The target is Thioredoxin domain-containing protein 12 from Euthyneura.

Target sequence: MAPFMMLAASALLGSVSAATEQMKSWGKNIHWVSFKEGQRIAREQKKPAMVVIHKSWCRACKALRPRFANSPEIEAMSNDFIMINVEDDDEPRGSEYKPDGAYIPRILFLGPDGQVLNHVFNQKGNSMYKFYYSDAFSIVESMKQVLRLTSGSGRSPVFKGREL

Starting binder sequence: MNIDEFELIEEEEYEVEAGQYYKLLDELSPGLELLEGIMYTDEEGNPVQFEIVRKPNGKKVLRIFIIDEKENKAVLKIYKPKQ

A model of the two together, with the target as the first chain:
């Protein structure tokens, strides 16, 4: 009789990126992911994504960071999005990620299929830099717009009388 | 940002070692509240920080910080709104 070998089916360790300390500086309770990982998860889960594109040495980025990180509304709404943090050289290269230019910071939204939602931008902001946000209120307004546009794919089920 | 609605009030050039430009800009920014700003690369490939800030006295200025890495220089231009 031949002996049986037990194969440990060990460790398909998925490449799970832990949030870095720099990512956590944009909100410690937000589940930040890299761009590649975020695209994958968003498609698998059929969820919209938010992409924050910034550089470590940019004053406008440094000014936005605490305004973003300290918003309880952004933190709460982040559970309905795949939250993607892109610093420095990790910036995606396609022209679709620069709809009106390569300036920073930029905040872009992706639909559940991974397409950039160019019609979601800071409508009350500077029209020459449509994807620049200077405050959390404007960001929350865009997050609300995305959830309305993608309802049923990026929202928790609504149960009337679920506490009944 | 429409620079035509602003007038230049200060311009200073700095000699700066490579990798020290953002440290210099931070040192030139004490007490400034950034109201609006972006960073971009101009047609010559120079990084440019373009910002509207509020000074501690409450007045707003436009600042343009241009990094010329080839020449080890940076230029800070400060503008006030035209009256």
């Amino acid at each position: 009789m031949a002996p049986f070998m037990m194969l440990a089916a060990s460790a398909l360790l998925g490449s799970v990126s832990a949030a870095t300390e720099q990512m956590k500086s944009w909100g410690k309770n937000i589940h930040w992911v890299s761009f590649k990982e975020g695209q994958r998860i968003a498609r698998e889960q059929k969820k919209p994504a938010m992409v924050v594109i910034h550089k470590s040495w940019c004053r406008a980025c440094k000014a936005l960071r605490p305004r973003f990180a300290n918003s309880p509304e952004i933190e709460a709404m982040s559970n309905d999005f795949i939250m993607i943090n892109v610093e420095d050289d990790d910036e995606p290269r396609g022209s679709e990620y620069k709809p009106d230019g390569a300036y920073i910071p930029r905040i872009l939204f992706l639909g559940p299929d991974g397409q950039v939602l160019n019609h979601v931008f800071n409508q009350k902001g500077n029209s020459m830099y449509k994807f620049y946000y200077s405050d959390a209120f404007s960001i929350v307004e865009s997050m609300k717009q995305v959830l309305r546009l993608t309802s049923g794919s990026g929202r928790s089920p609504v149960f009337k009388g679920r506490e009944l | 940002m429409n620079i035509d609605e602003f007038e230049l009030i200060e311009e200073e050039e700095y000699e700066v070692e490579a990798g020290q430009y953002y440290k210099l800009l931070d040192e030139l920014s004490p007490g400034l509240e950034l109201l609006e700003g972006i960073m971009y690369t101009d047609e010559e490939g120079n990084p440019v920080q373009f910002e509207i800030v509020r000074k501690p006295n409450g007045k707003k200025v436009l600042r343009i910080f241009i990094i010329d890495e080839k020449e080890n220089k940076a230029v800070l231009k400060i503008y006030k709104p035209k009256q």

Every structure and every effect described here comes from a computed model of the complex, and none is measured.

Round 1 makes the substitutions L25Q, I38S and Y40F in the binder, and the predicted affinity declines steeply. In the starting design, Leu25 packs against target Arg59, Ile38 against target Tyr103, Tyr129 and Tyr132, and Tyr40 against Tyr103. The variant cannot be placed on the target with confidence. Losing nonpolar surface among the three tyrosines is a plausible cause, but the substitutions are not tested separately.

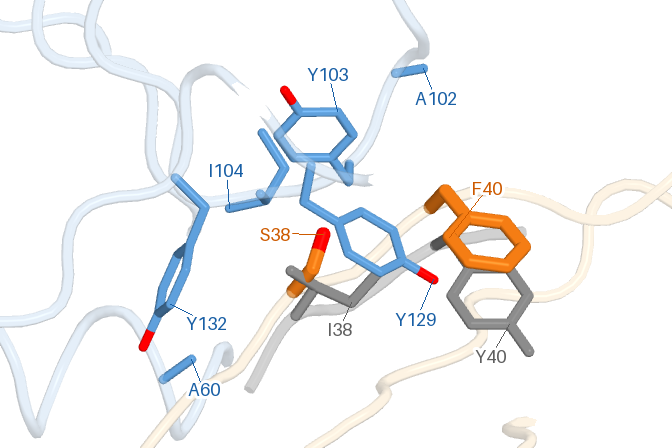
I38S and Y40F near target Tyr103, Tyr129 and Tyr132, with old side chains in gray, new ones in orange and target residues in blue. Here and below, any dashes link polar atoms that lie close in one sampled model; some don't hold up in repeat predictions, and the text doesn't count them.

With D26W, M39L and E51W in place in round 2, the target is predicted to be engaged far worse than by the starting design. Binder Asp26 and Glu51 originally form salt bridges with target Lys62 and Arg59, respectively, which tryptophan cannot do. Binder Met39 lies against target Lys55, Trp57 and Ile104, where branched leucine may fit differently. No reliable binding mode emerges to distinguish these possibilities.

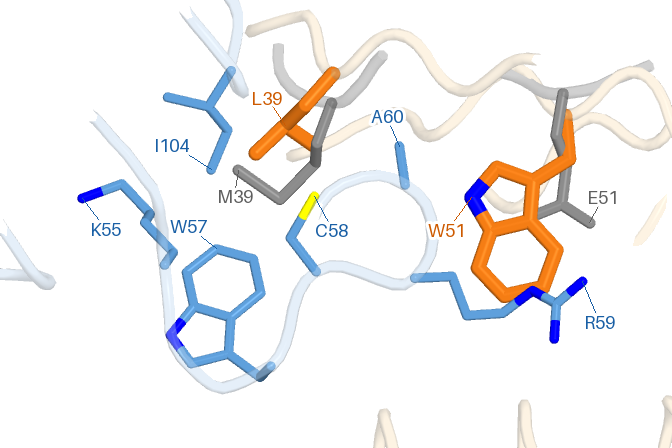
M39L and E51W, laid onto the earlier design's pose, near target Trp57, Arg59 and Ile104.

In round 3, D26S and G37S presumably make the binder far inferior, according to the model. Serine removes the charge that pairs binder Asp26 with target Lys62. It also adds a side chain at binder Gly37, a strand residue whose backbone hydrogen-bonds to target Tyr132. Either could account for the uncertain placement of the variant.

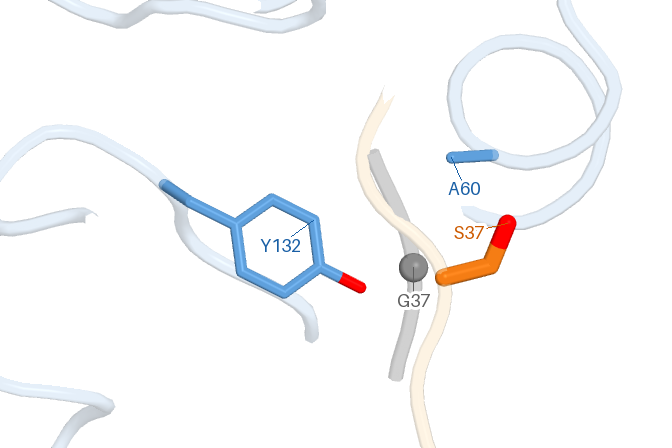
G37S near target Ala60 and Tyr132.

Round 4 tries S29E, which is computed to be an affinity-reducing change. Binder Ser29 sits in a loop and hydrogen-bonds to target Arg59. Glutamate could in principle form a salt bridge there, yet it makes no lasting contact. Binder Gln49 also gives up its hydrogen bonds to the backbone of target Trp57 and Arg59, and packs against Arg59 instead. A complementary charge is no guarantee of a new interaction.

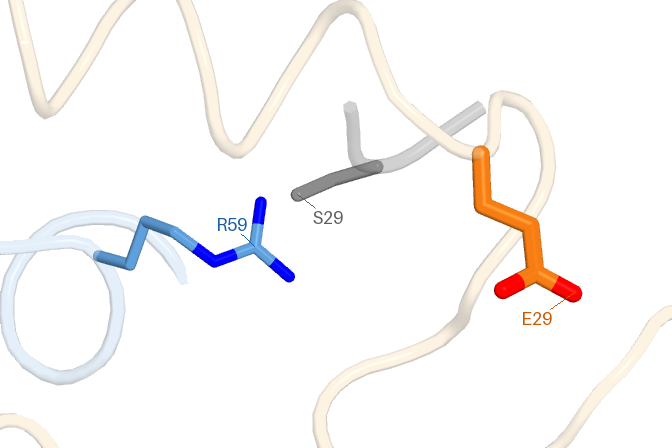
S29E near target Arg59.

Given L35E and G37S in round 5, predicted binding drops sharply. Binder Leu35 only grazes target Tyr132 and Ser134, while Gly37 supplies the backbone hydrogen bond to Tyr132. The model finds no dependable arrangement for the variant. Because round 3 also includes G37S, suspicion falls on the serine, though the new charge may contribute.

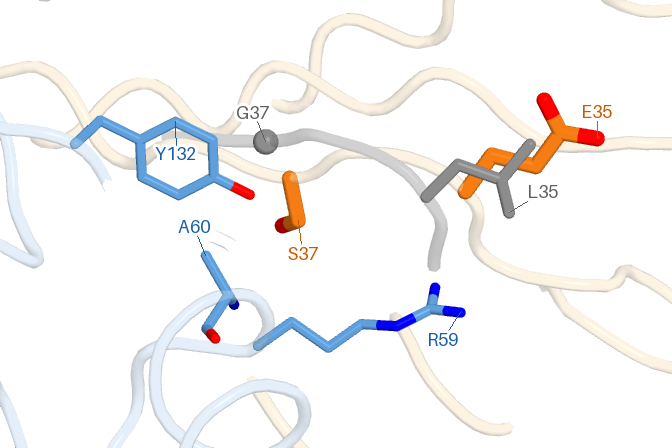
G37S and L35E near target Arg59, Ala60 and Tyr132.

According to the prediction for round 6, R63Q makes the binder worse at holding the target. Binder Arg63 lies close to target Arg59, so removing its charge ought to relieve repulsion. The glutamine, however, hardly reaches Arg59, and binder Gln49 again loses its hydrogen bonds to the target backbone. The arginine may help to position its neighbors.

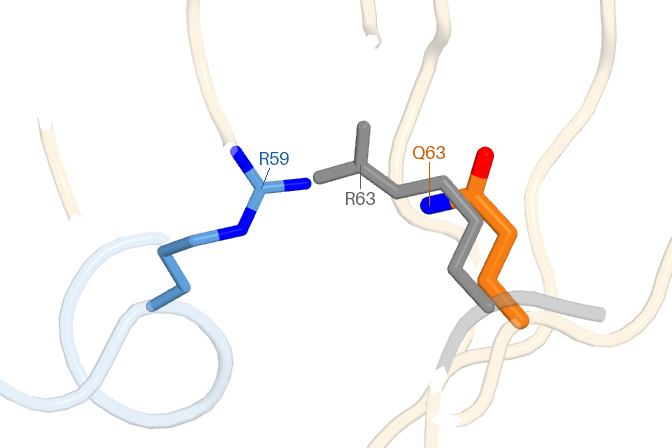
R63Q near target Arg59.

For the S29Y and E36F variant of round 7, the modelled affinity declines. Binder Tyr29 does not replace the serine's hydrogen bond to target Arg59. Binder Glu36 hydrogen-bonds to target Asn126 and packs on Tyr132, whereas Phe36 packs against both, and against Tyr129, without that bond.

Binder Pro47 gains contact with target Trp57, but binder Leu34 loses its packing on Arg59 and its backbone hydrogen bond to target Arg67, and binder Ile38 parts from Tyr132. The new packing seems to come at the expense of the strand's existing fit.

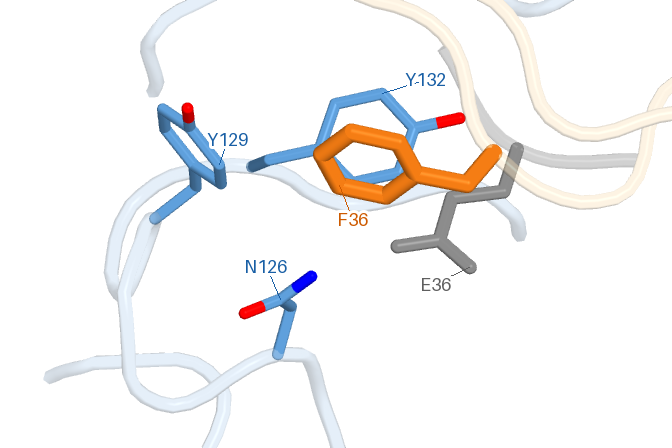
E36F near target Asn126, Tyr129 and Tyr132.

With G37M alone in round 8, the target is expected to be engaged far worse, and no convincing complex forms in the model. This isolates binder position 37 and agrees with both serine variants. Glycine probably lets the strand approach target Tyr132 closely enough for a backbone hydrogen bond, leaving little room for a side chain.

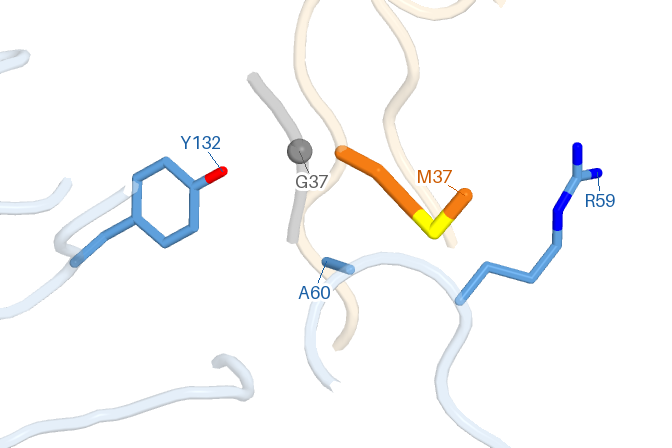
G37M near target Arg59, Ala60 and Tyr132.

Round 9 combines S29W, M39L and E51Q, which yield a binder predicted to be far inferior. Binder Ser29 and Glu51 both make polar contacts with target Arg59; tryptophan is much bulkier than the first, and glutamine lacks the charge of the second. Binder Met39 anchors the strand by packing and by a backbone-to-backbone hydrogen bond with target Ile104. As in round 2, positions 39 and 51 change together and the placement is unreliable, so their effects remain entangled.

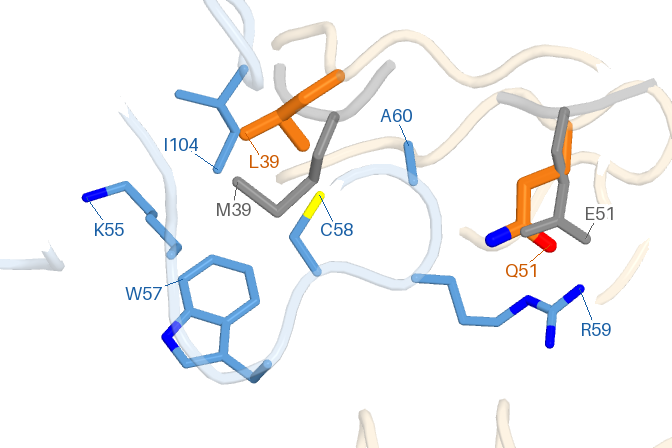
M39L and E51Q, laid onto the earlier design's pose, near target Trp57, Arg59 and Ile104.

In round 10, Y22N is computed to be an affinity-enhancing change. Tyr22, on the binder's helix, packs against target Trp57. The smaller asparagine keeps that contact and adds a hydrogen bond to target Lys62. Binder Pro47 also settles against Trp57, although binder Ser29 loses its bond to Arg59. A compact polar residue appears to suit this spot between an aromatic ring and a lysine. This variant becomes the best design so far, and Y22N is carried forward.

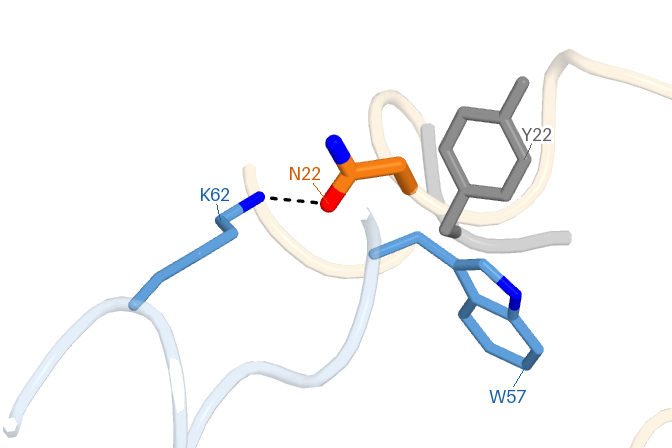
Y22N near target Trp57 and Lys62.

Given L25F, D26W and L35A in round 11, predicted binding falls far below that of the best design so far. Binder Leu25 packs on target Arg59, but Asp26 now only brushes target Lys62, and Leu35 is likewise marginal. Two large rings on the helix might crowd the interface, although without a trustworthy model of the complex the cause stays open.

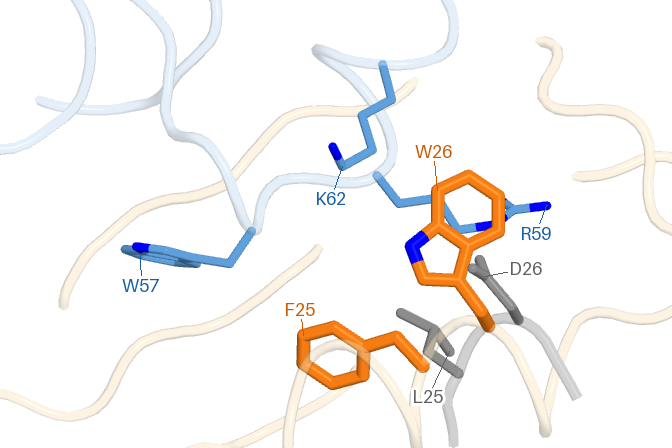
D26W and L25F near target Trp57, Arg59 and Lys62.

According to the prediction for round 12, L25V, Q49W and E51K make the binder much worse at holding the target. All three positions meet target Arg59. Valine shortens the side chain that packs on it, tryptophan removes the amide that bonds to its backbone and that of Trp57, and lysine puts a like charge in place of a salt bridge. Any of these could explain why the variant has no well-defined position on the target.

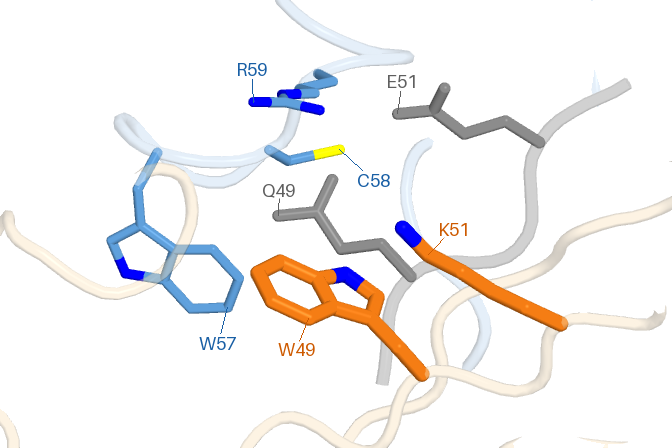
Q49W and E51K near target Trp57, Cys58 and Arg59.

For the I38M variant of round 13, the computed affinity declines greatly. Binder Met38 still packs on target Tyr103 and Tyr129 but loses the contact that isoleucine makes with Tyr132. Binder Glu36 separates from Tyr132 as well. Hydrophobicity alone is apparently insufficient. A side chain branched at its β-carbon, which favors a strand conformation and keeps its bulk near the backbone, probably fits these rings better.

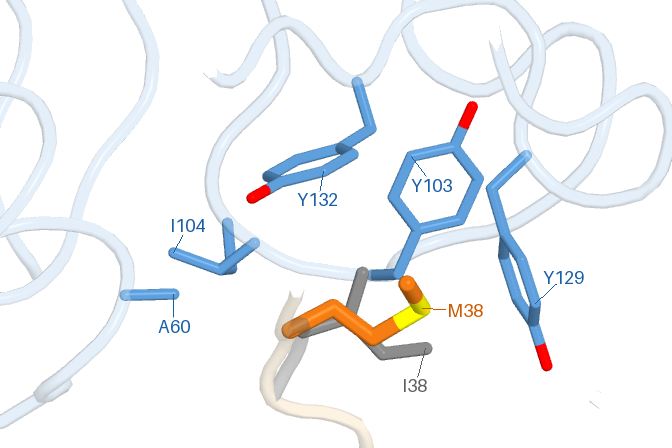
I38M near target Tyr103, Tyr129 and Tyr132.

With L25Y, L34N and E51I in round 14, the target is predicted to be engaged worse than by the best design so far. Binder Tyr25 retains the packing on target Arg59. Binder Leu34 packs on target Arg59, Ala60 and Ala63 and bonds through its backbone to Arg67, whereas Asn34 makes only glancing contacts. Binder Ile51 packs on Arg59 and Ala60 but cannot form the salt bridge.

There is some compensation: binder Asp26 pairs with Arg59, binder Leu35 makes a backbone hydrogen bond to Arg67, and binder Arg63 no longer sits close to Arg59. These gains seem not to cover the losses at positions 34 and 51.

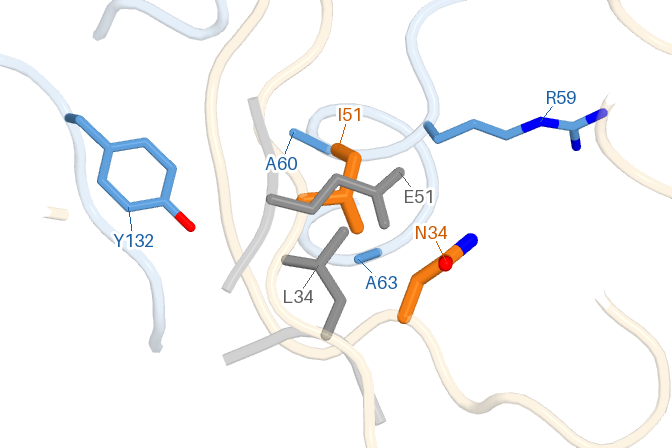
L34N and E51I near target Arg59, Ala60 and Ala63.

In round 15, E36Q and Y40V presumably leave the binder far inferior in predicted binding. Binder Glu36 packs on target Tyr132, but Gln36 scarcely touches it. Binder Val40 still meets target Tyr103, though it offers less surface than tyrosine. The contact changes are modest for so large an effect, and neither substitution can be singled out.

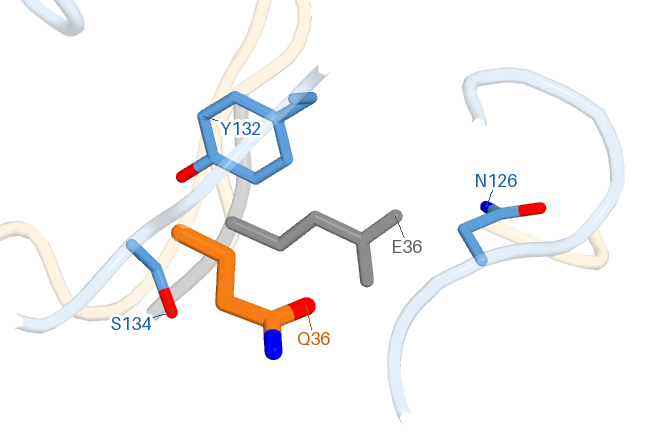
E36Q near target Asn126, Tyr132 and Ser134.

Round 16 tries E36Y, which the model treats as a strongly affinity-reducing change. Binder Tyr36 keeps the packing on target Tyr132 and adds both packing and a hydrogen bond with target Asn126, so the contacts do not explain the result. Every replacement tried at position 36 removes a negative charge, which may matter, but this is only an inference.

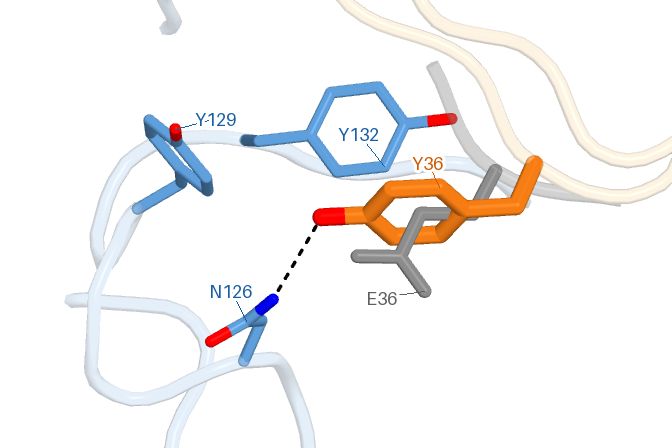
E36Y near target Asn126, Tyr129 and Tyr132.

Given L34V and V75T in round 17, predicted binding rises. Binder Val34 keeps the packing on target Ala63 and the backbone hydrogen bond to Arg67, while giving up leucine's packing on Arg59 and Ala60. Binder Ser29 regains its hydrogen bond to Arg59. Unlike asparagine, valine is nonpolar and well suited to a strand, which may help. Binder position 75 has no steady contact with the target before or after, but an indirect contribution cannot be excluded. Both substitutions are retained in the best design so far.

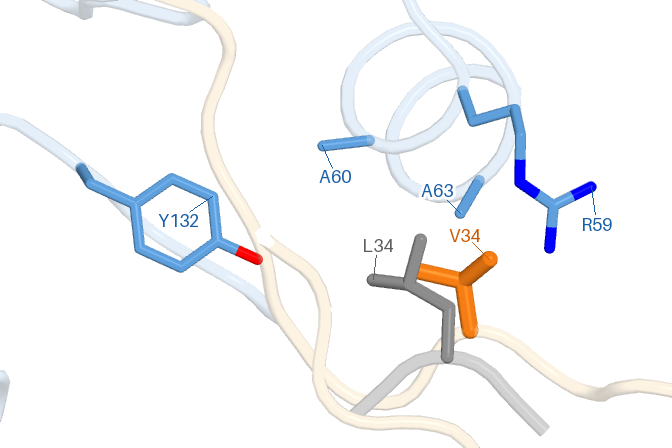
L34V near target Arg59, Ala60 and Ala63.

According to the prediction for round 18, I38V, F50L and I52V make the binder better at holding the target. Binder Val38 preserves the packing on target Tyr103, Tyr129 and Tyr132, consistent with a preference for β-branching. Binder Leu50 reaches Tyr129, with which phenylalanine has no steady contact, and binder Met1 comes to rest on Tyr129 and Tyr132. Position 52 stays off the interface. Fuller packing around the tyrosines is a likely explanation, though the credit belongs to the set, and all three substitutions are kept.

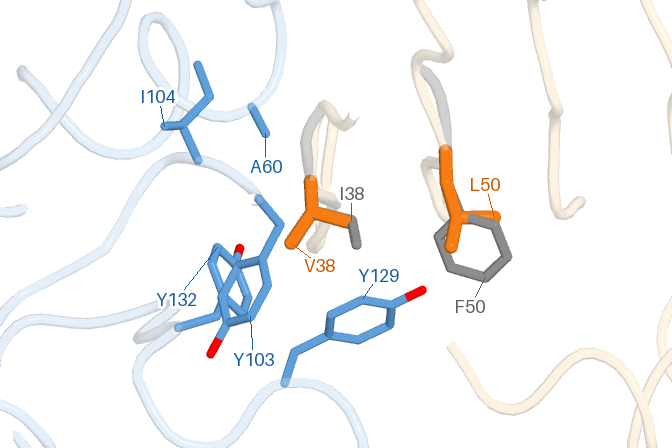
I38V and F50L near target Tyr103, Tyr129 and Tyr132.

The best design overall carries Y22N, L34V, I38V, F50L, I52V and V75T. Its interface is modelled with confidence, and it is predicted to bind far better than the starting design.

Final binder sequence: MNIDEFELIEEEEYEVEAGQYNKLLDELSPGLEVLEGVMYTDEEGNPVQLEVVRKPNGKKVLRIFIIDEKENKATLKIYKPKQ

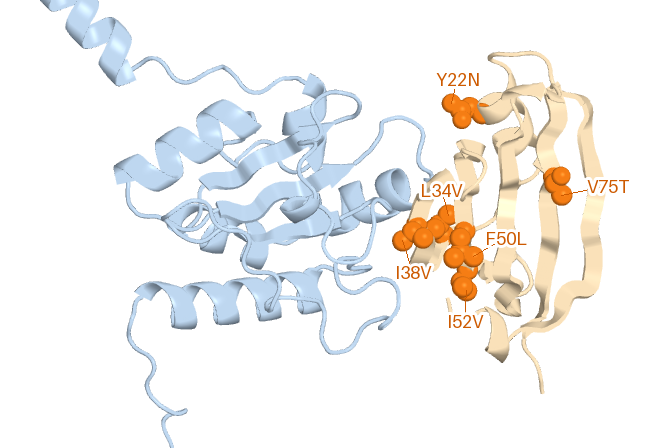
The whole final complex, with the target in pale blue, the binder in pale orange and the side chains that differ from the start as orange spheres.

For this target, the predictions favor an interface built on binder strand residues 34 to 40, with backbone hydrogen bonds to target Arg67, Tyr132 and Ile104. Along that strand they favor a compact nonpolar residue at 34 against Ala63, glutamate at 36, glycine at 37, and a β-branched hydrophobic residue at 38 among Tyr103, Tyr129 and Tyr132. Leu50 adds packing on Tyr129. Met39 and Tyr40 also carry the interface, though their replacements are only tested in combination.

Around target Trp57 and Arg59, the favored binder has a small amide at 22, leucine for packing at 25, serine at 29, glutamine at 49 to bond with the target backbone, and an acidic residue at 51. It also keeps its own Arg63 despite the nearby like charge. The predictions argue most clearly against adding a side chain at 37, putting flexible methionine at 38 or an aromatic ring at 36, and altering several contacts with Arg59 at once.